# Shaping a nanobody against a winged helix-turn-helix protein

The target is a winged helix-turn-helix domain-containing protein from Bacillales, possibly just one domain of it.

Target sequence: MACMTDTGHLSESAKKLLKSIEKDNLTAQEISKKVGLPLFKVRSSLREMEELDLVVKDGDKFKMAPRAKEYFG

Starting nanobody (VHH): DVQLVESGGGLVQAGGSLRLSCAASGFTSIPVIEYWGRQAPGKGREWVSGIIVPTGRTAYASSVKGRFTISRDNAKNTLYLQMNNLKPEDTALYYCVKIVLERDPSTGELRPRKYWGQGTQVTVSS

Computed backbone of the complex, before any changes:
Amino acid sequence: MACMTDTGHLSESAKKLLKSIEKDNLTAQEISKKVGLPLFKVRSSLREMEELDLVVKDGDKFKMAPRAKEYFG
Amino acid sequence: DVQLVESGGGLVQAGGSLRLSCAASGFTSIPVIEYWGRQAPGKGREWVSGIIVPTGRTAYASSVKGRFTISRDNAKNTLYLQMNNLKPEDTALYYCVKIVLERDPSTGELRPRKYWGQGTQVTVSS
Repeated sequence: MACMTDTGHLSESAKKLLKSIEKDNLTAQEISKKVGLPLFKVRSSLREMEELDLVVKDGDKFKMAPRAKEYFG
Repeated sequence: DVQLVESGGGLVQAGGSLRLSCAASGFTSIPVIEYWGRQAPGKGREWVSGIIVPTGRTAYASSVKGRFTISRDNAKNTLYLQMNNLKPEDTALYYCVKIVLERDPSTGELRPRKYWGQGTQVTVSS
């Protein structure tokens, strides 16, 4: 919902979020500032992306999962 | 209720081939991501290959590129893994994972849900 369309495609905001952590591990706050989305939306999208195995949490930072780089790289 | 059943595993000589299948039943949901993982004895789980279902984009772990091919039969909702030039290092329990969007009956909201099967054993002898 926060990160997927009703047809199962990634939303444009979700793609932007993933791109923001392609090269850097960032906290939810840093992502929110970088992409211009409210923190609560970023946290919701990150949780959904973890369930999709596209994002990995490392402490309080998030990184793009290696498999996501293979899909979208 | 959703069920995933893997099949096609077995004992094969090094250099041989196997084709794994992951059949799904009870799905009324939108498929998003499907993948094969494997777990060798005494080791952690390893992602092997996956597909983004709406776009058809595929990806492979470096250890299997050029040897394994993932594919999907959309009509049968069945995921496949063609495994060629098998090596003893490929010995593992292979499991499929399907991630879908399901409507939550209590809220009406679409949510991601992850399902996995019990796996099929692949054993490659030297």

The site spans an early loop of the target (Met4 to His9), the stretch from Glu48 to Leu54, and a late helix bearing Arg67, Glu70 and Tyr71. The nanobody meets it with all three CDR loops and some framework residues. Numbering is sequential along each chain, without an antibody numbering scheme.

All structures and outcomes here are computed predictions about the interface, not measurements. Each round makes replacements in the binder's parent sequence, the best design so far, and is compared with it.

## Round 1

What do V32I, I33Y, I52L and R111I do together? Binder Val32, Ile33 and Ile52 rest against target Met4, Leu54 and Tyr71, respectively. Binder Arg111 has no lasting contact.

Result: The calculation strongly disfavors the set, and the parent stays. No reliable binding pose emerges, so no single replacement can be blamed.

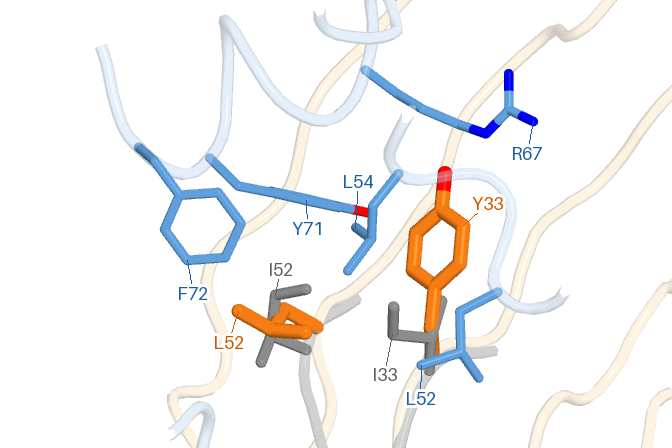
I33Y and I52L near target Leu52, Leu54 and Tyr71, with old side chains gray, new ones orange and target residues blue. The close-ups each come from a single predicted structure, whose polar contacts are dashed; a bond that most other predictions lack is treated as absent in the text.

## Round 2

How does the binder respond to Y35R with R57Y? Its CDR1 Tyr35 hydrogen-bonds to target Asp53. Its CDR2 Arg57 lies against target Tyr71 and hydrogen-bonds to that residue's backbone.

Result: This pair is expected to hurt and is dropped. The binder's placement becomes uncertain, perhaps because two polar contacts are disturbed at once.

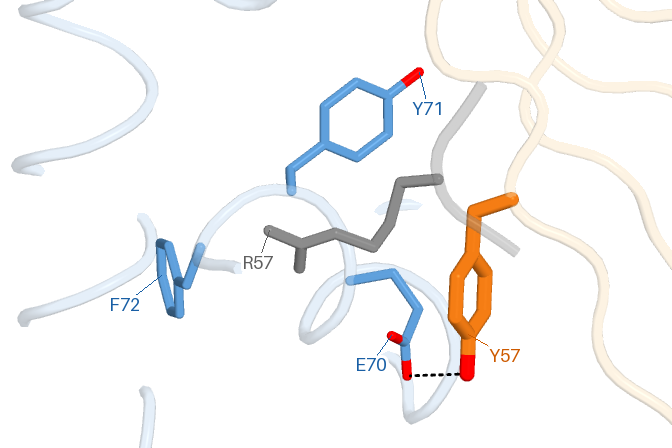
R57Y beside target Glu70, Tyr71 and Phe72.

## Round 3

What follows from R57W and R111V? Binder Arg57 holds target Tyr71, while Arg111 in CDR3 has no regular partner.

Result: Both are discarded, as the pair is expected to hurt badly. No trustworthy pose is found. Tryptophan may lack arginine's flexible reach to the target backbone, but two positive charges also go, so the cause is unresolved.

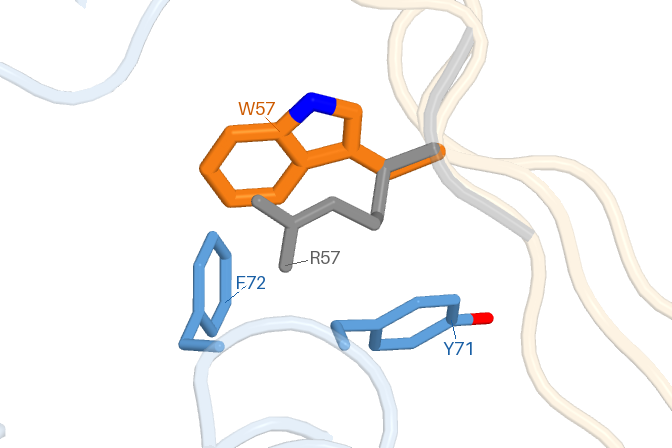
R57W near target Tyr71 and Phe72, with the variant laid onto the earlier design's pose.

## Round 4

How do T55D and L101F fare? Binder Thr55 in CDR2 grazes target His9, and Leu101 in CDR3 leans on target Met4.

Result: The calculation favors this pair, which becomes the parent sequence. Binder Asp55 still only brushes His9, Phe101 keeps the Met4 contact, and Arg57 now also reaches target Phe72. An aromatic ring may cover methionine better than leucine does, though neither replacement is tested alone.

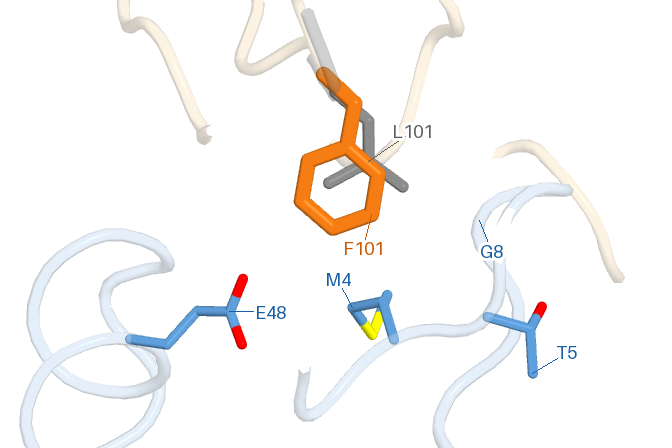
L101F among target Met4, Thr5, Gly8 and Glu48.

## Round 5

What happens with I52R, R57S, F101L and E109Y? Binder Ile52 and Arg57 both cover target Tyr71 and Phe72, Phe101 meets target Met4, and Glu109 has no steady partner.

Result: These four are strongly disfavored and left behind. The pose shifts: binder Arg52 turns toward target His9 and hydrogen-bonds to the Gly8 backbone, while Leu101 moves to target Asp6. Binder Ser57 and Tyr109 hold nothing consistently. Losing both side chains' grip on the aromatic pair is a likely cost.

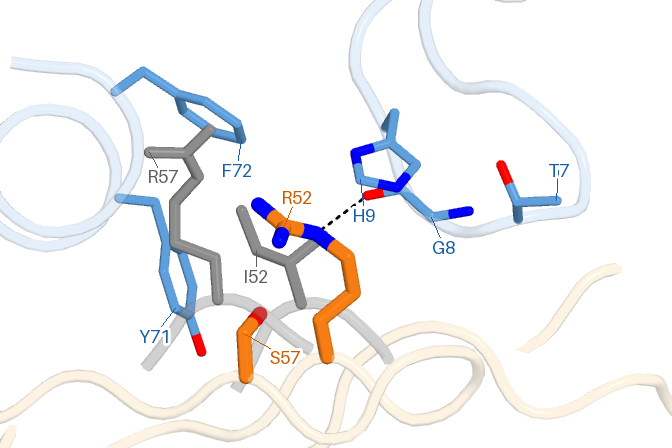
I52R and R57S with target Gly8, His9, Tyr71 and Phe72.

## Round 6

What is the effect of F101W? The binder's Phe101 sits against target Met4.

Result: Tryptophan is expected to hurt, so phenylalanine stays. Binder Trp101 still meets Met4, and Val32 gains target Leu52. The contacts do not explain the decline, though the larger ring may fit less comfortably.

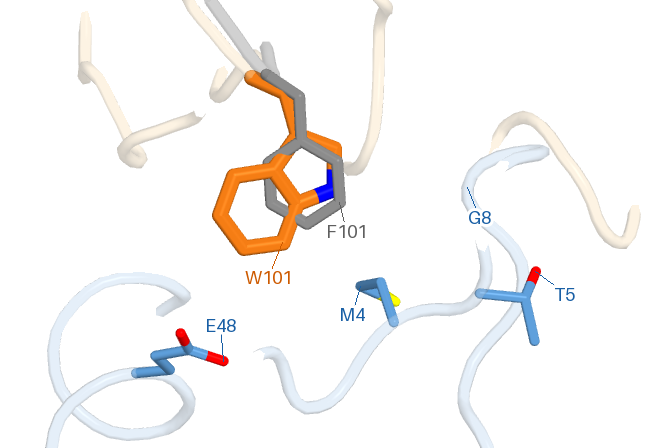
F101W with target Met4, Thr5, Gly8 and Glu48.

## Round 7

What comes of I51S and P112I? Binder Ile51 in CDR2 just reaches target Tyr71, and Pro112 in CDR3 rests on target Glu51.

Result: The calculation sees little difference, and the parent stands. Binder Ser51 makes a backbone hydrogen bond to Tyr71, while Ile112 spreads over target Glu48, Glu51 and Leu52. The extra contacts may be offset by losing proline's rigidity.

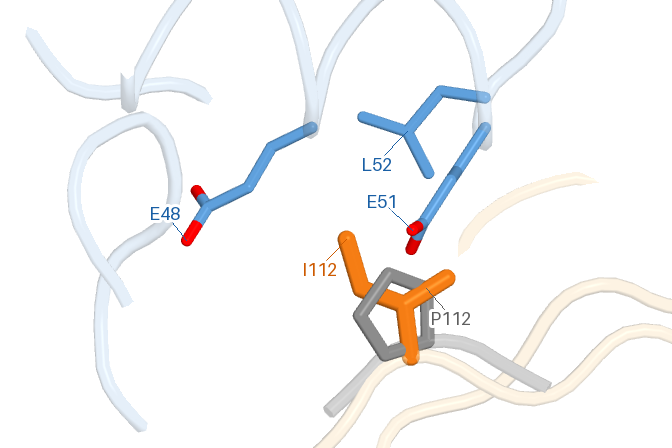
P112I against target Glu48, Glu51 and Leu52.

## Round 8

How does I33L play out? In CDR1, binder Ile33 nestles against target Leu54.

Result: This replacement is expected to hurt greatly and is not kept. The model cannot place the binder with confidence. Leucine matches isoleucine in size but branches farther from the backbone, so shape probably matters here.

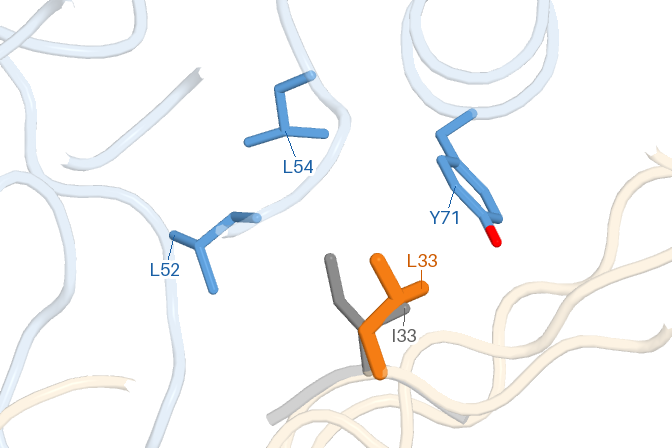
I33L near target Leu52, Leu54 and Tyr71.

## Round 9

What do I51A, P54S, I99V and P112L add up to? Binder Ile51 skims target Tyr71, and Pro54 lies on target Gly8 and His9. In CDR3, Ile99 meets target Leu52, and Pro112 meets target Glu51.

Result: The net effect is about neutral, leaving the parent in place. Binder Ala51 bonds through its backbone to Tyr71, Ser54 hydrogen-bonds to the Gly8 backbone, and Phe101 gains target Met1. Binder Leu112 contacts target Leu52 as Val99 loosens from it, and Tyr35 loses its bond to target Asp53. Gains and losses plausibly cancel.

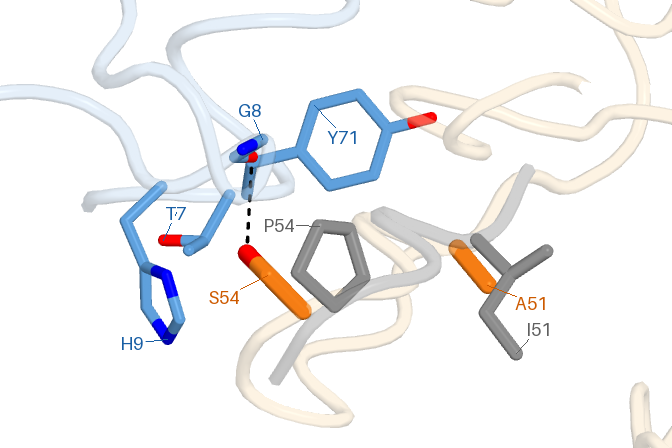
P54S and I51A with target Gly8, His9 and Tyr71.

## Round 10

Where do I33V and T58N lead? Binder Ile33 contacts target Leu54, and Thr58 in CDR2 lightly touches target Glu70 and Tyr71.

Result: The pair is disfavored by the calculation and set aside. Binder Val33 meets target Met4 instead, and Asn58 only grazes Tyr71. New contacts appear elsewhere, but binder Ile52 and Arg57 both lose target Phe72, and Pro54 loses target Gly8. That looser CDR2 fit may explain the decline.

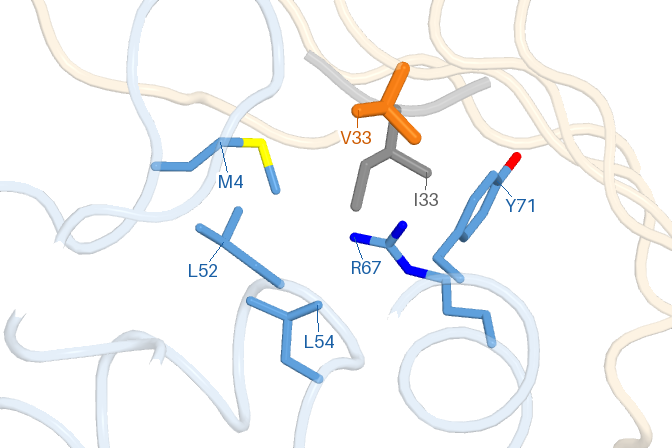
I33V amid target Met4, Leu52, Leu54, Arg67 and Tyr71.

## Round 11

What does I52L do by itself? Binder Ile52 lies across target Tyr71 and Phe72.

Result: It is expected to make little difference, so the parent is unchanged. Binder Leu52 covers the same rings, while Phe101 gains target Met1 and Arg57 loses Phe72. Either nonpolar shape seems to suit this patch, which suggests that the trouble in round 1 involves the other replacements.

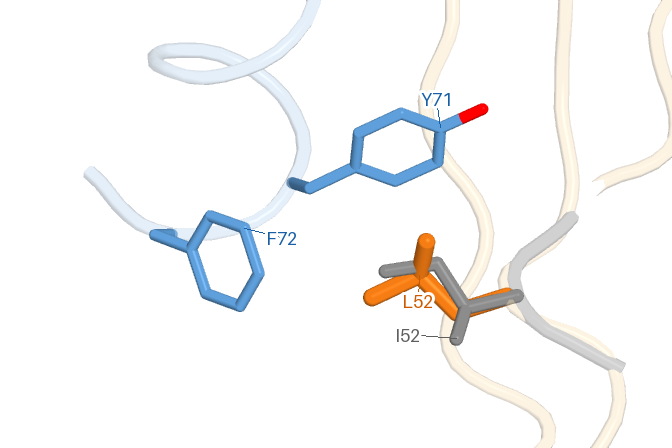
I52L against target Tyr71 and Phe72.

## Round 12

How do I30L and R57Y work out? Binder Ile30 in CDR1 brushes target Asp6, Thr7 and Gly8. Binder Arg57 contacts target Tyr71 and Phe72 and bonds to the Tyr71 backbone.

Result: The calculation disfavors the combination, and neither is retained. Binder Leu30 settles on Thr7 and Gly8, and Pro54 and Asp55 gain hydrogen bonds to target His9 and Leu10. Binder Tyr57 covers both rings but lacks arginine's hydrogen bond, a loss that may outweigh those gains.

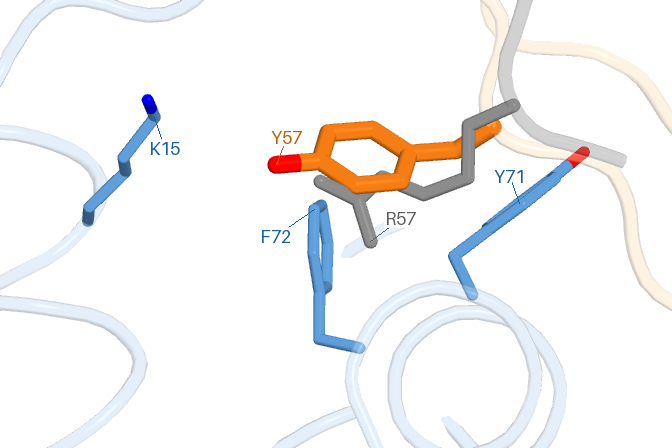
R57Y with target Lys15, Tyr71 and Phe72.

## Round 13

What is predicted for Y35G with G50L? Binder Tyr35 hydrogen-bonds to target Asp53, and Gly50 in CDR2 sits at the edge of target Tyr71.

Result: Together they are expected to hurt severely, and the parent stays. No dependable pose remains. Removing a ring could leave a cavity, while adding leucine could crowd Tyr71; this round cannot separate the two.

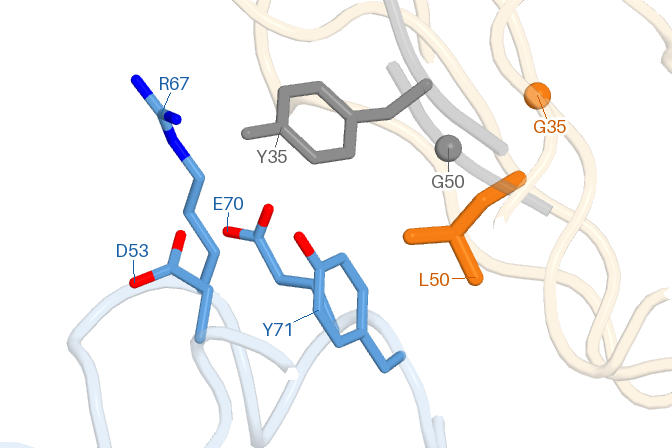
G50L and Y35G near target Asp53, Arg67, Glu70 and Tyr71.

## Round 14

What does I51K change? Binder Ile51 has only a glancing contact with target Tyr71.

Result: Lysine is strongly disfavored and is not carried forward. The binder no longer docks convincingly. Serine and alanine are tolerated here in combinations, so the long, charged side chain is the likely problem, perhaps by disturbing the nanobody's own packing.

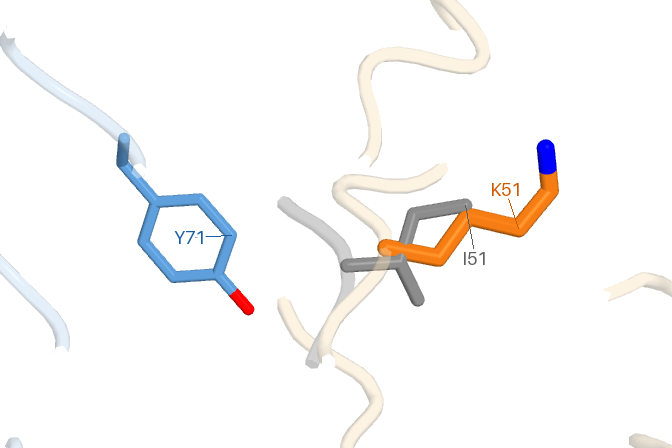
I51K near target Tyr71.

## Round 15

How does A59V affect the design? Binder Ala59, at the end of CDR2, touches target Glu70 and Tyr71.

Result: A large setback is expected, so alanine remains. The prediction yields no settled pose. Two extra methyl groups may be too much where the binder lies close to the target helix.

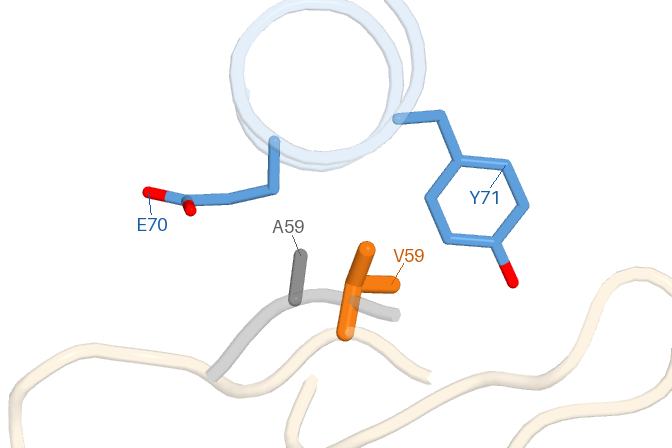
A59V beside target Glu70 and Tyr71.

## Round 16

What happens when P31S, I52L, T58I and L110I are combined? Binder Pro31 in CDR1 has no steady contact, Ile52 covers target Tyr71 and Phe72, and Thr58 skims target Glu70 and Tyr71. In CDR3, Leu110 rests on target Asp6.

Result: The set is expected to help, and all four enter the parent sequence. Binder Ser31, Leu52 and Ile58 behave much like their predecessors, while Ile110 moves to target Met1. Binder Phe101 gains target Met1 and Glu48, and Pro54 gains a backbone hydrogen bond to target His9. Binder Ile33 leaves target Leu54, and Tyr35 loses its bond to target Asp53.

Better CDR3 packing may account for the gain. I52L alone is neutral, and the other three cannot be credited individually.

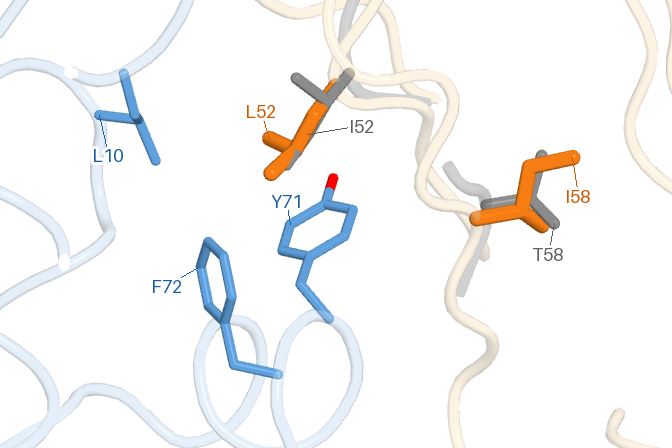
I52L and T58I with target Leu10, Tyr71 and Phe72.

## Round 17

What does P54G do to CDR2? Binder Pro54 presses on target Gly8 and His9, with a backbone hydrogen bond to His9.

Result: Glycine is favored by the calculation and joins the parent sequence. Binder Gly54 gives up the packing but keeps the hydrogen bond. Its neighbor Asp55 gains a hydrogen bond to the target's Leu10 backbone and a salt bridge with target Lys15. The added flexibility probably lets the loop turn that aspartate toward its partners.

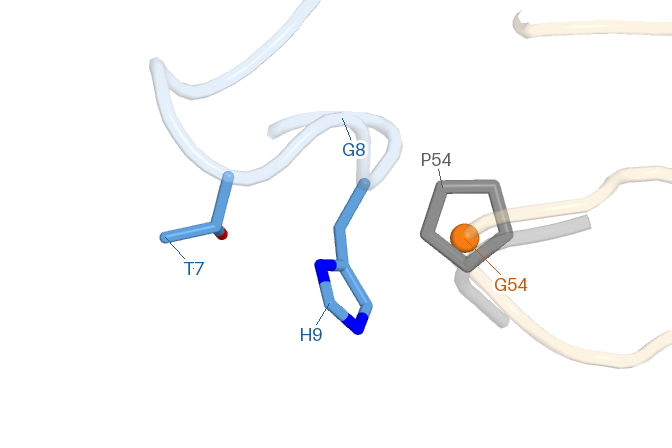
P54G beside target Thr7, Gly8 and His9.

## Round 18

How does L52N fare? The binder's Leu52 sits on target Tyr71 and Phe72.

Result: Asparagine is expected to hurt sharply, and leucine stays. No credible pose is predicted. A polar amide probably suits these rings poorly, consistent with isoleucine and leucine both fitting while arginine turns away.

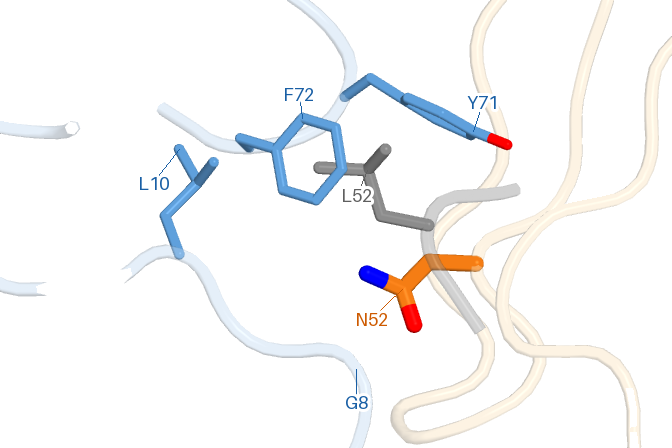
L52N near target Gly8, Leu10, Tyr71 and Phe72.

## The best design

The best design comes from round 17 and carries P31S, I52L, P54G, T55D, T58I, L101F and L110I. The calculation strongly favors it over the start and predicts its interface with confidence.

Final sequence: DVQLVESGGGLVQAGGSLRLSCAASGFTSISVIEYWGRQAPGKGREWVSGILVGDGRIAYASSVKGRFTISRDNAKNTLYLQMNNLKPEDTALYYCVKIVFERDPSTGEIRPRKYWGQGTQVTVSS

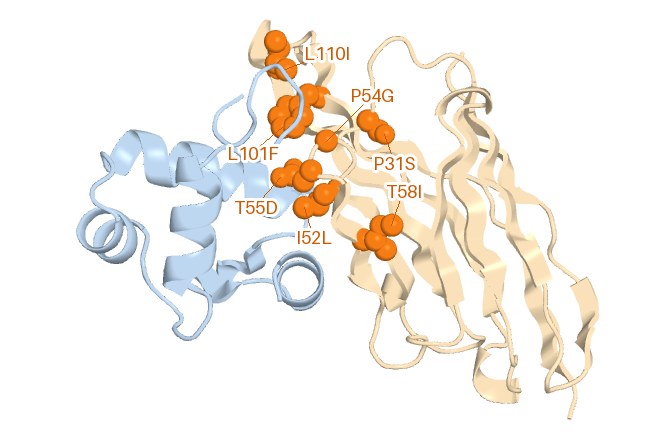
The whole final complex, with the target pale blue, the binder pale orange and side chains that differ from the start as orange spheres.

## What this target wants

At target Tyr71 and Phe72, the predictions favor leucine or isoleucine at binder position 52, a small alanine at 59, and Arg57, which both packs and hydrogen-bonds. Every variant lacking that arginine fares worse, although each carries other replacements too.

Along the target's His9, Leu10 and Lys15, they favor a flexible binder Gly54 followed by a negatively charged Asp55. Around target Met1, Met4, Glu48 and Leu52, they favor binder Phe101, supported by nonpolar Val32, Ile33, Ile99 and Pro112.

The final model also rests binder Trp47 on target Arg67 and Glu70, and pairs binder Lys65, Glu109, Arg111 and Lys114 with target Glu70, Arg47, Glu51 and Asp53, respectively. None of these is tested alone, and Arg111 also lies near the like charge of Arg47.

The clearest things to avoid in the binder, by these predictions, are leucine at 33, lysine at 51, polar side chains at 52, extra bulk at 59 and tryptophan at 101.